The target is a CRM domain-containing protein from Pseudomonadota: MPLSKKQIKFLRAKCHDLKAVIMLGQKGLTEEVLNELEIALTHHELVKIKLSVDDRDERKKMIVKICEKSQSKEVQSIGKTLSVYRVNPDKAIIEIPKG

The starting binder is a 124-residue nanobody: QVKLEESGGGLVQAGGSLRLSCAASERPDGPYSMAWFRQAPGAEREFVAVIRWYAGLTYYADSVKGRFTISRDNAKVTVYLQMNNLKREDTAVYFCAVIGVTKNFRDPNNAEYWGQGTQVTVSS

Co-folded model of the target and the binder:
Amino acid sequence: MPLSKKQIKFLRAKCHDLKAVIMLGQKGLTEEVLNELEIALTHHELVKIKLSVDDRDERKKMIVKICEKSQSKEVQSIGKTLSVYRVNPDKAIIEIPKG
Amino acid sequence: QVKLEESGGGLVQAGGSLRLSCAASERPDGPYSMAWFRQAPGAEREFVAVIRWYAGLTYYADSVKGRFTISRDNAKVTVYLQMNNLKREDTAVYFCAVIGVTKNFRDPNNAEYWGQGTQVTVSS
């Protein structure tokens, strides 16, 4: 299910206080990075990722790949910083608005 | 297509132990959970235990907590269920499942893949 405009607005407000917890280095989206991201999404649901990709078009492709591989949704992309969201259905951490 | 193959079922006396295994034919793409469910005759399939593969977090049904332990071997893409202090009530066909990480893992309708099942019979 895609995030609604209301849900994205709510999550973007929460991104203001986030610190980068995942660093995507020159090696790209490695298995180790995916494991770190899985742990972070499970515990926090909303995660900020720093992308070490200078080229704008390659960065956009990387954002798509991150969301697909982690089964998360893009919330915000500002410069080289990406915030993603994925629900933890067993233990909701963020009370996302309905609708 | 991920195929799941359970093994390790059998007949055991009450109080005994069994270890179930479930090997995946290939690693599921993206993040996933692997779970054990069971189904007694005439009953619906019920949740037993789950492990979130990469996070390593585990959850158990109340009826098995403290007696069953789920674990995994990442290299073999294999999940295990160590069942100790078995009771007659544990008699069932045990099924392995792969479930997406955004789905409620307690609901068998959310499983993406199922194994064929392995029979566990606990005699008194």

The site spans helices and loops of the target. The binder's CDR2 lies against helical residues N35, E38, I39, T42 and H43, its CDR1 meets K69, S70 and Q71, and its CDR3 reaches loop residues R86 and D90. Numbering runs sequentially along each chain, without an antibody scheme.

Every structure and outcome here is computed, not measured. Each mutant is compared with the reference, the best design so far, which is initially the starting binder.

Problem: L57F puts an aromatic ring in place of a CDR2 leucine resting on target T42 and H43. Is predicted binding stronger or weaker?

Solution: Weaker. No reliable pose emerges, so contacts cannot explain the loss, though the ring may fit less well than leucine.

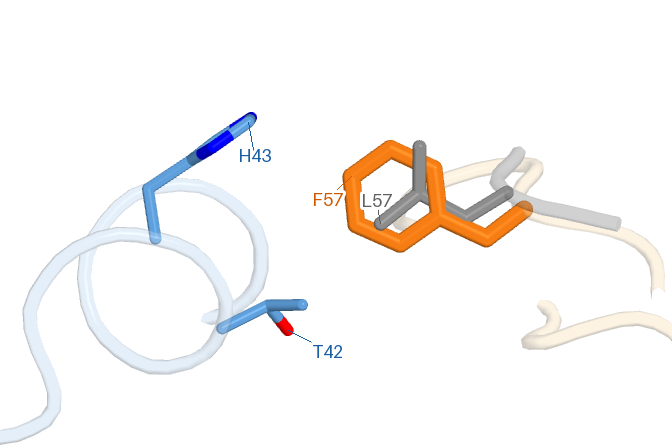
L57F beside target T42 and H43, with the old side chain gray, the new one orange and target residues blue. Dashes in these pictures mark polar contacts in a single prediction; some don't hold up in repeat predictions, and the text doesn't count them.

Problem: P31Y+K103W+F105R changes CDR1 and CDR3. P31 lies against target S70 and Q71, K103 grazes target P89, and F105 leans on target D90. Is this a worse binder than the reference?

Solution: Yes, it is predicted to bind far worse. The complex is uncertain, and no single change can be blamed.

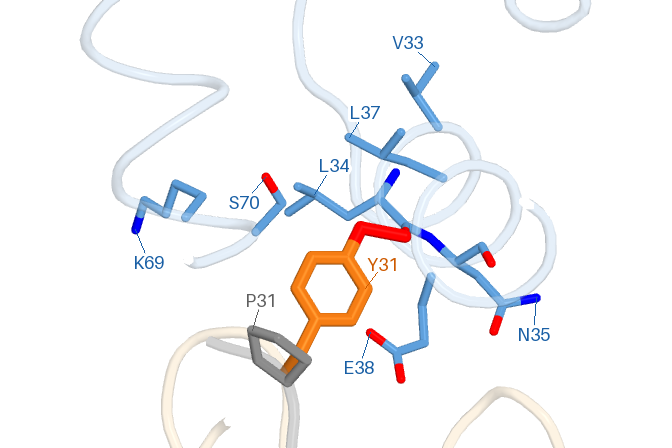
P31Y among target residues including L34, L37, E38, K69 and S70.

Problem: Binder Y54 sits against target N35 and E38, A55 against target I39 and T42, and V101 against target R86. How does Y54G+A55E+V101N alter the interaction?

Solution: The predicted interaction is greatly diminished, with no dependable pose. Losing nonpolar surface could contribute, as could adding a negative charge near target E38.

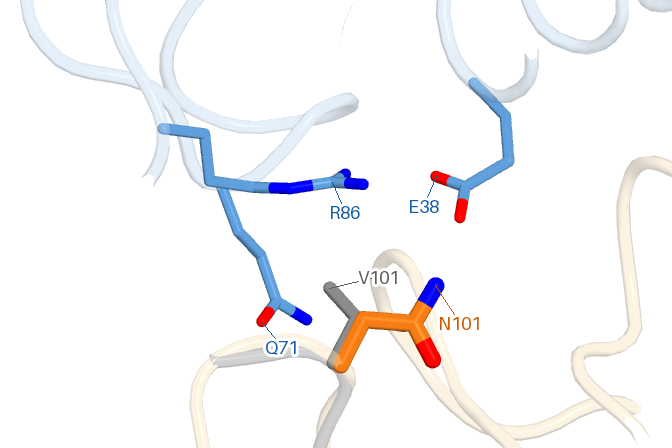
V101N laid onto the reference pose, near target E38, Q71 and R86.

Problem: Y54K+N104S+F105N replaces the tyrosine on target N35 and E38, a CDR3 asparagine that skims target P89, and the phenylalanine on target D90. Is it an improvement over the reference?

Solution: Yes, a predicted improvement, and all three changes enter the new reference. K54 forms a salt bridge with target E31 and a hydrogen bond with target N35. S104, N105 and the unchanged R106 all hydrogen-bond with target D90, while binder R52 leaves target T42. The network around D90 is a plausible source of the gain, although no change is isolated.

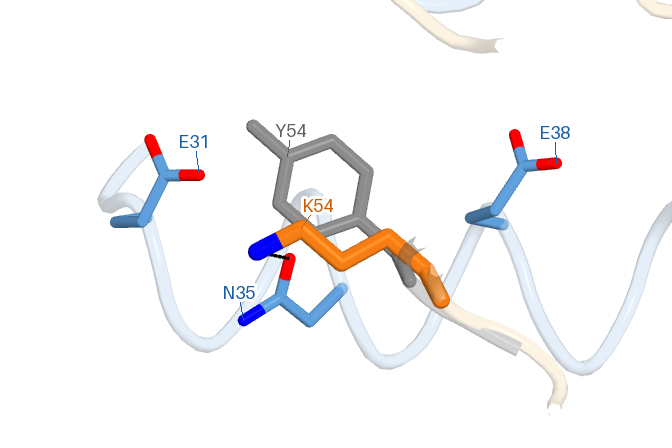
Y54K with target E31, N35 and E38.

Problem: K54Y+T102A+S104G alters the lysine paired with target E31, a CDR3 threonine against target R86, and the serine bonded to target D90. True or false: this strengthens binding.

Solution: False; predicted binding gets weaker. Y54 rests on target N35 and E38, and A102 still meets target R86. G104 cannot make the serine's bond, and binder R106 loses its bond to the D90 backbone, so a loosened hold on that target loop may be the cost.

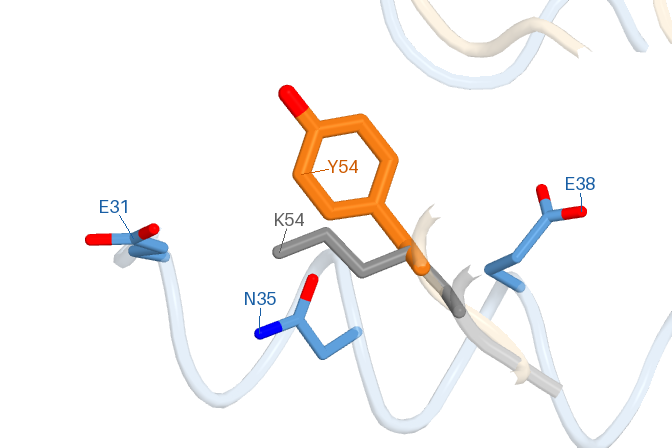
K54Y beside target E31, N35 and E38.

Problem: V101L lengthens the CDR3 valine that touches target R86. Stronger or weaker?

Solution: Much weaker in the prediction, with no trustworthy pose. Leucine is also hydrophobic, so the likely issue is shape: this spot may suit only a compact side chain.

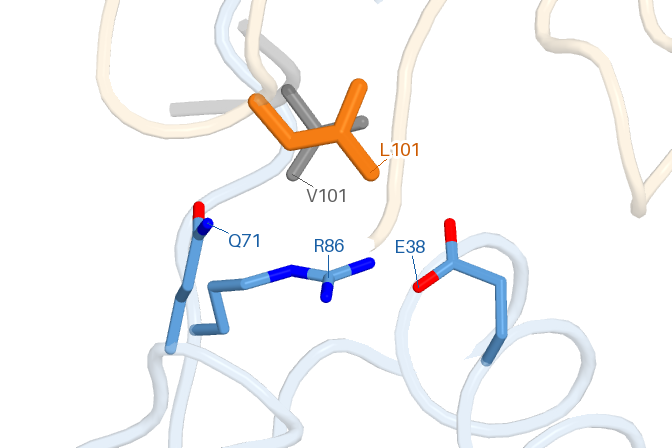
V101L near target E38, Q71 and R86.

Problem: Binder R52 sits near the like charge of target R86, hydrogen-bonds to target N88 and pairs with target D90. Binder S104 and R106 also engage D90. Does R52H+S104A+R106W make a worse binder?

Solution: Yes, far worse by prediction. The binder cannot be placed reliably. Removing so many polar partners of the target's aspartate probably outweighs any relief from charge repulsion.

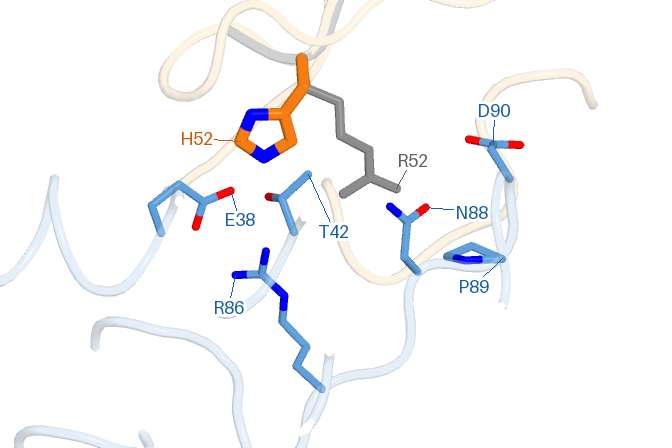
R52H laid onto the reference pose, with target E38, T42, R86, N88 and D90.

Problem: A55S adds a hydroxyl to the CDR2 alanine nestled against target I39 and T42. What happens to the interaction?

Solution: The modelled interaction is diminished. S55 keeps contact with I39 but loses T42, suggesting that this patch prefers a plain methyl group to a polar one.

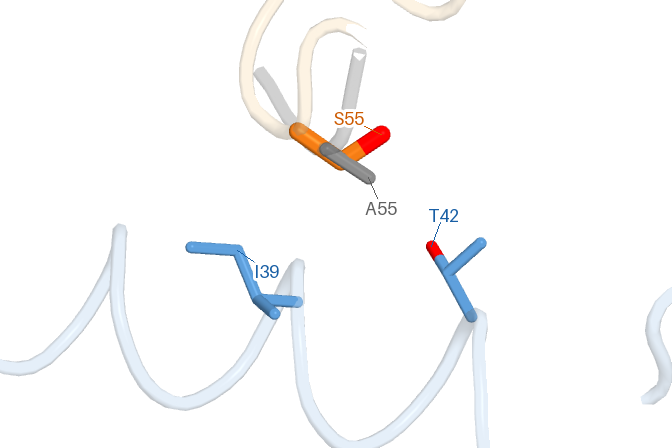
A55S against target I39 and T42.

Problem: P31S replaces the CDR1 proline resting on target Q71. Does it improve on the reference?

Solution: No, it is a predicted step backward. S31 makes a backbone hydrogen bond with Q71 and binder R52 regains target T42, but R52 loses its salt bridge to target D90 and K54 lets go of target N35. Freeing the loop from proline's constraint may shift how the binder sits.

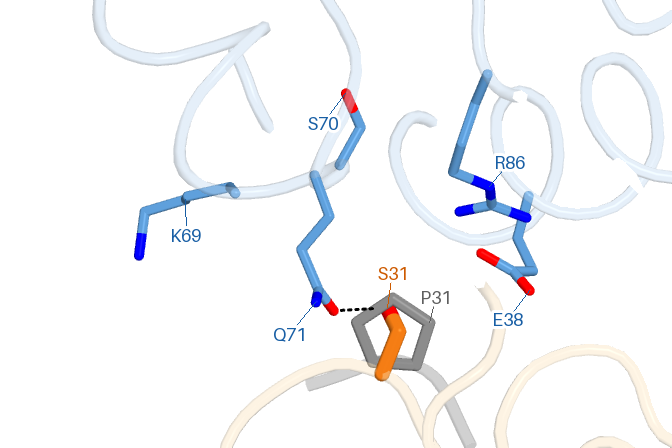
P31S with target E38, K69, S70, Q71 and R86.

Problem: P31H+K54N+K103V replaces the proline on target Q71, the lysine bonded to target E31 and N35, and a lysine brushing target P89 and D90. True or false: binding strengthens.

Solution: False; computed binding weakens. H31 hydrogen-bonds with target L34, E38, K69, Q71 and R86, and N54 with target N35. Binder R52 trades target N88 and D90 for E38 and T42. These contacts do not readily explain the loss, though buried polar groups must repay the cost of shedding water.

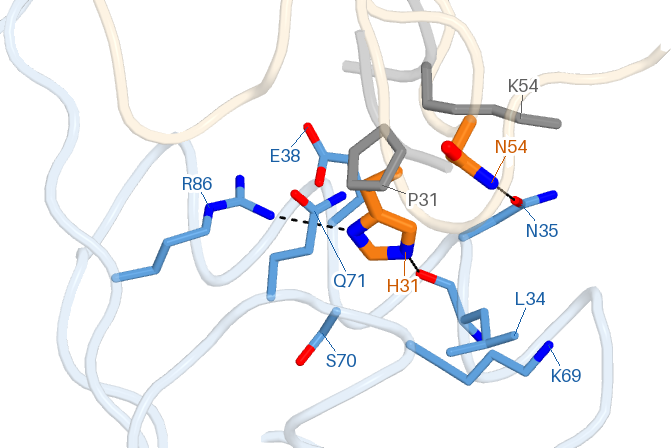
P31H+K54N with target residues including L34, N35, E38, K69, Q71 and R86.

Problem: P31F+K54F+S104A puts nonpolar side chains at positions that meet target Q71, the E31 to E38 stretch, and D90, respectively. Is the binder worse for it?

Solution: Yes, predicted binding is much worse, and no pose is convincing. Losing the serine's bond to D90 is one candidate cause, but it cannot be separated from the phenylalanines here.

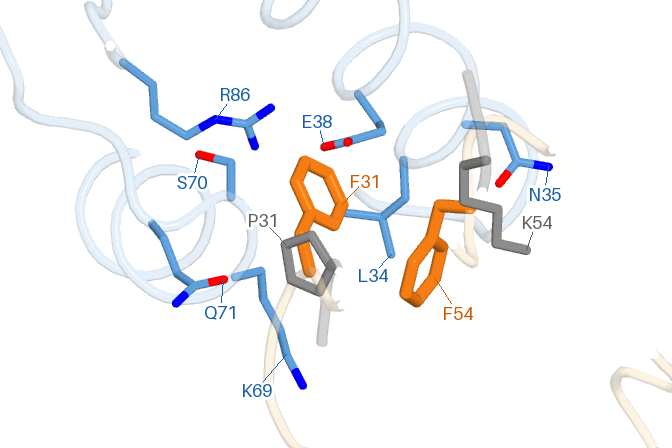
P31F+K54F near target L34, N35, E38, K69, S70 and Q71.

Problem: In the reference, P31 touches target Q71, L57 only skims target T42, H43 and N88, and S104 bonds to target D90. How does P31A+L57R+S104A affect the interaction?

Solution: It is sharply diminished in the prediction. With no settled pose, the missing hydroxyl and the long, charged arginine both remain suspects.

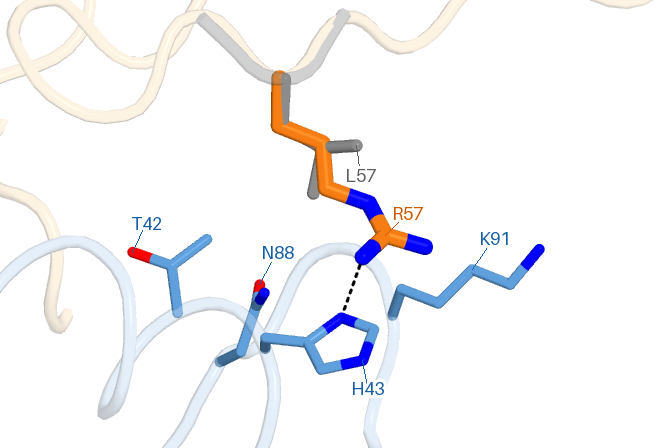
L57R beside target T42, H43, N88 and K91.

Problem: S104L changes only the serine that hydrogen-bonds to target D90. Is this an improvement?

Solution: No, it is a large predicted step backward, without a reliable pose. Leucine's side chain cannot make the bond and brings greasy bulk next to a charge, so the position seems to need something small and polar.

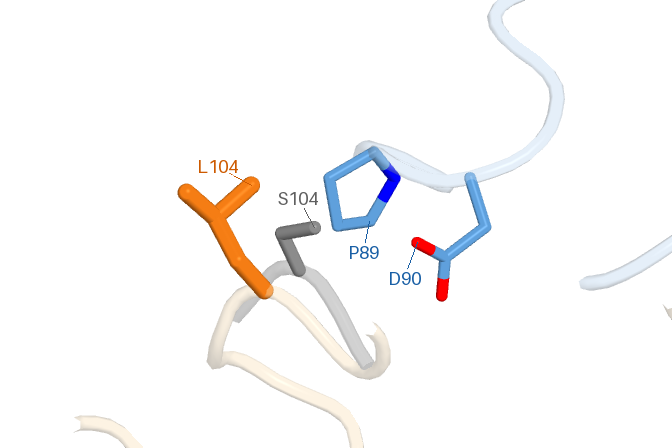
S104L laid onto the reference pose, beside target P89 and D90.

Problem: K54Y+L57R+T102A changes the lysine paired with target E31, the leucine grazing target T42 and H43, and the threonine on target R86. True or false: this strengthens binding.

Solution: False; binding is expected to be far weaker. The pose is unresolved. L57R again appears in a large loss, perhaps because of its charge near target K91, but it is not tested alone.

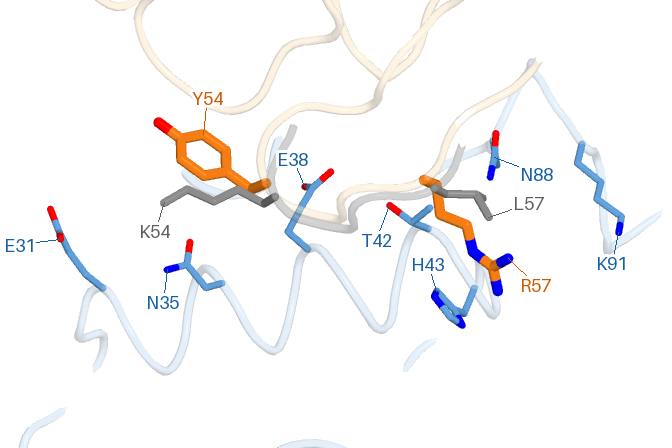
K54Y+L57R with target E31, N35, E38, T42, H43 and K91.

Problem: A55M+T102V+S104G alters the alanine on target I39 and T42, the threonine on target R86, and the serine bonded to target D90. Stronger or weaker?

Solution: Far weaker, as predicted, with no credible placement. Methionine may crowd the helix and glycine removes the serine's hydroxyl, though their shares of the loss are unknown.

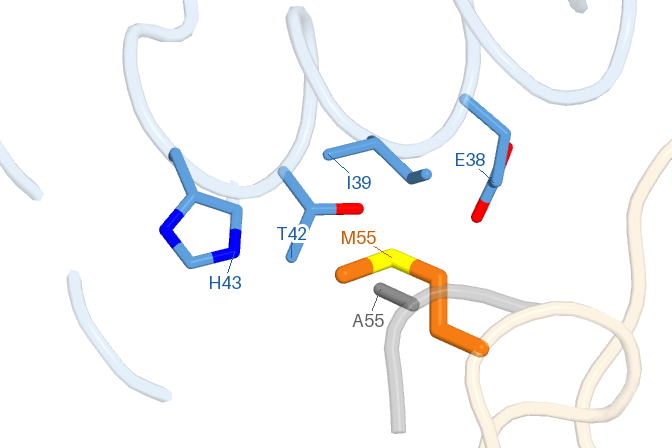
A55M near target E38, I39, T42 and H43.

Problem: K54Y alone replaces the lysine that bonds to target E31 and N35 and lies along target E38. Is the result a worse binder than the reference?

Solution: No, it is predicted to bind better and becomes the reference. Y54 rests on N35 and E38, while binder R52 gains a salt bridge to E38 and contact with target T42. Together these apparently outweigh the lysine's bonds. This also suggests that the earlier gain comes from N104S+F105N, and that the losing mutants containing K54Y suffer from their other changes.

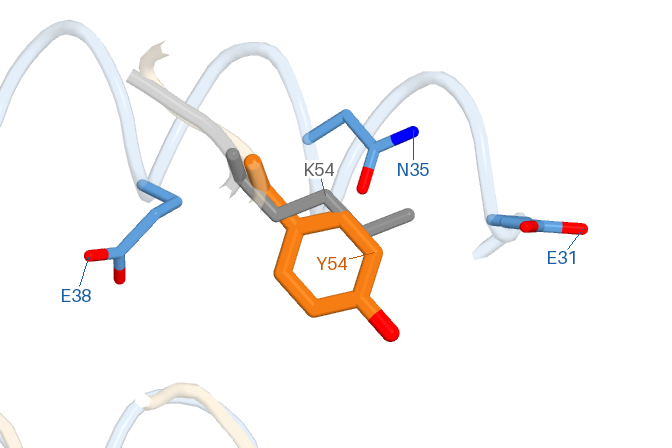
K54Y against target E31, N35 and E38.

Problem: Binder D29 now has no steady contact, P31 touches target Q71, and N105 makes a backbone hydrogen bond with target D90. How does D29S+P31F+N105F alter the interaction?

Solution: The predicted interaction is enhanced, and this mutant becomes the reference. F31 settles among target L34, L37, E38, K69 and S70, bonding backbone to backbone with K69. S29 only brushes target Q71, and F105 keeps the backbone bond while leaning on D90. Binder R52 gives up target N88 and D90 for a hydrogen bond to T42, and Y54 shifts from target N35 to L34. Filling the partly hydrophobic patch with F31 is the likeliest explanation, though the changes arrive together.

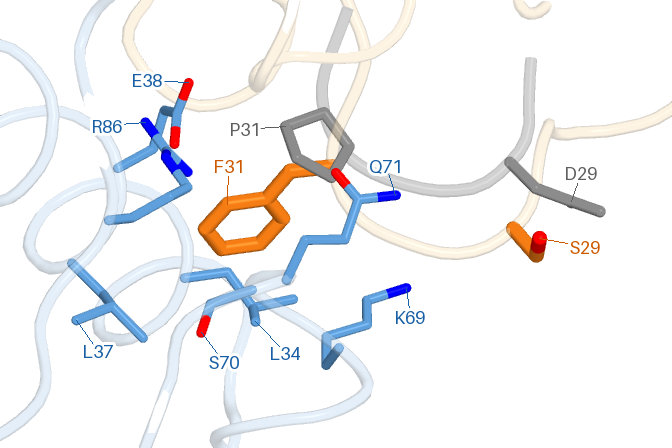
P31F+D29S with target L34, L37, E38, K69, S70 and Q71.

Problem: Y54M+L57W+S104T replaces the tyrosine on target L34 and E38, the leucine on target T42 and H43, and the serine bonded to target D90. Is it an improvement over the reference?

Solution: No, it is a large step backward in predicted binding. M54 meets target N35, E38 and I39, W57 reaches target T42, D90 and K91, and T104 keeps the D90 bond. However, binder F31 loses target L37 and S70 and its backbone bond to K69. The new side chains may tilt the binder and partly unseat that ring.

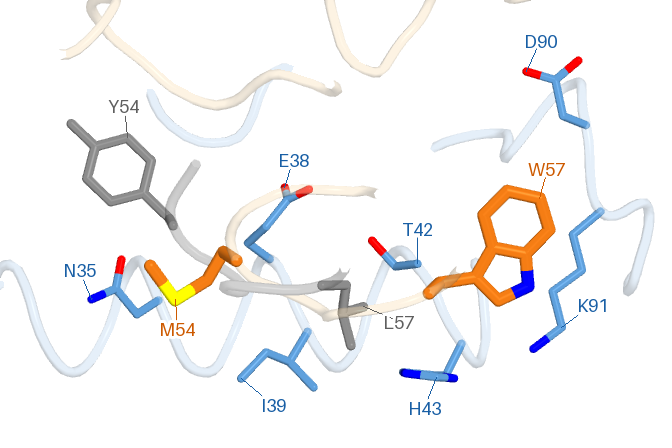
Y54M+L57W with target N35, E38, I39, T42, H43, D90 and K91.

The best design overall is the reference produced by D29S+P31F+N105F: QVKLEESGGGLVQAGGSLRLSCAASERPSGFYSMAWFRQAPGAEREFVAVIRWYAGLTYYADSVKGRFTISRDNAKVTVYLQMNNLKREDTAVYFCAVIGVTKSFRDPNNAEYWGQGTQVTVSS

With positions 54 and 105 back at their original residues, it differs from the start by D29S+P31F+N104S. It is predicted to bind far better than the start, with a confidently modelled interface.

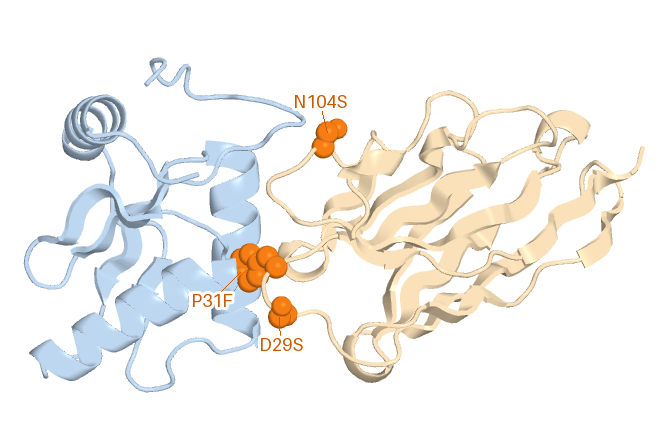
The final complex, with the target pale blue, the binder pale orange and side chains that differ from the start as orange spheres.

On the target's helices, the predictions favor aromatic rings beside smaller nonpolar groups. Binder F31 fills the patch around target L34, L37 and K69, Y54 covers target L34 and E38, A55 fits against target I39, and L57 lies on target T42 and H43. Binder R52 supplies a positive partner for target E38.

At the target's loops, they favor compact V101 and T102 against target R86, and a cluster around target D90: a small hydrogen-bonding S104, the backbone bond and close contact of F105, and the charge of R106.

They disfavor a polar serine at binder position 55, phenylalanine at 57, leucine at 101 or 104, and serine at 31. Every mutant that replaces A55, L57, V101 or S104 is predicted to bind worse, though often alongside other changes. Extra hydrogen bonds and salt bridges do not guarantee a predicted gain, so judge each side chain by its fit and by what happens to the contacts around it.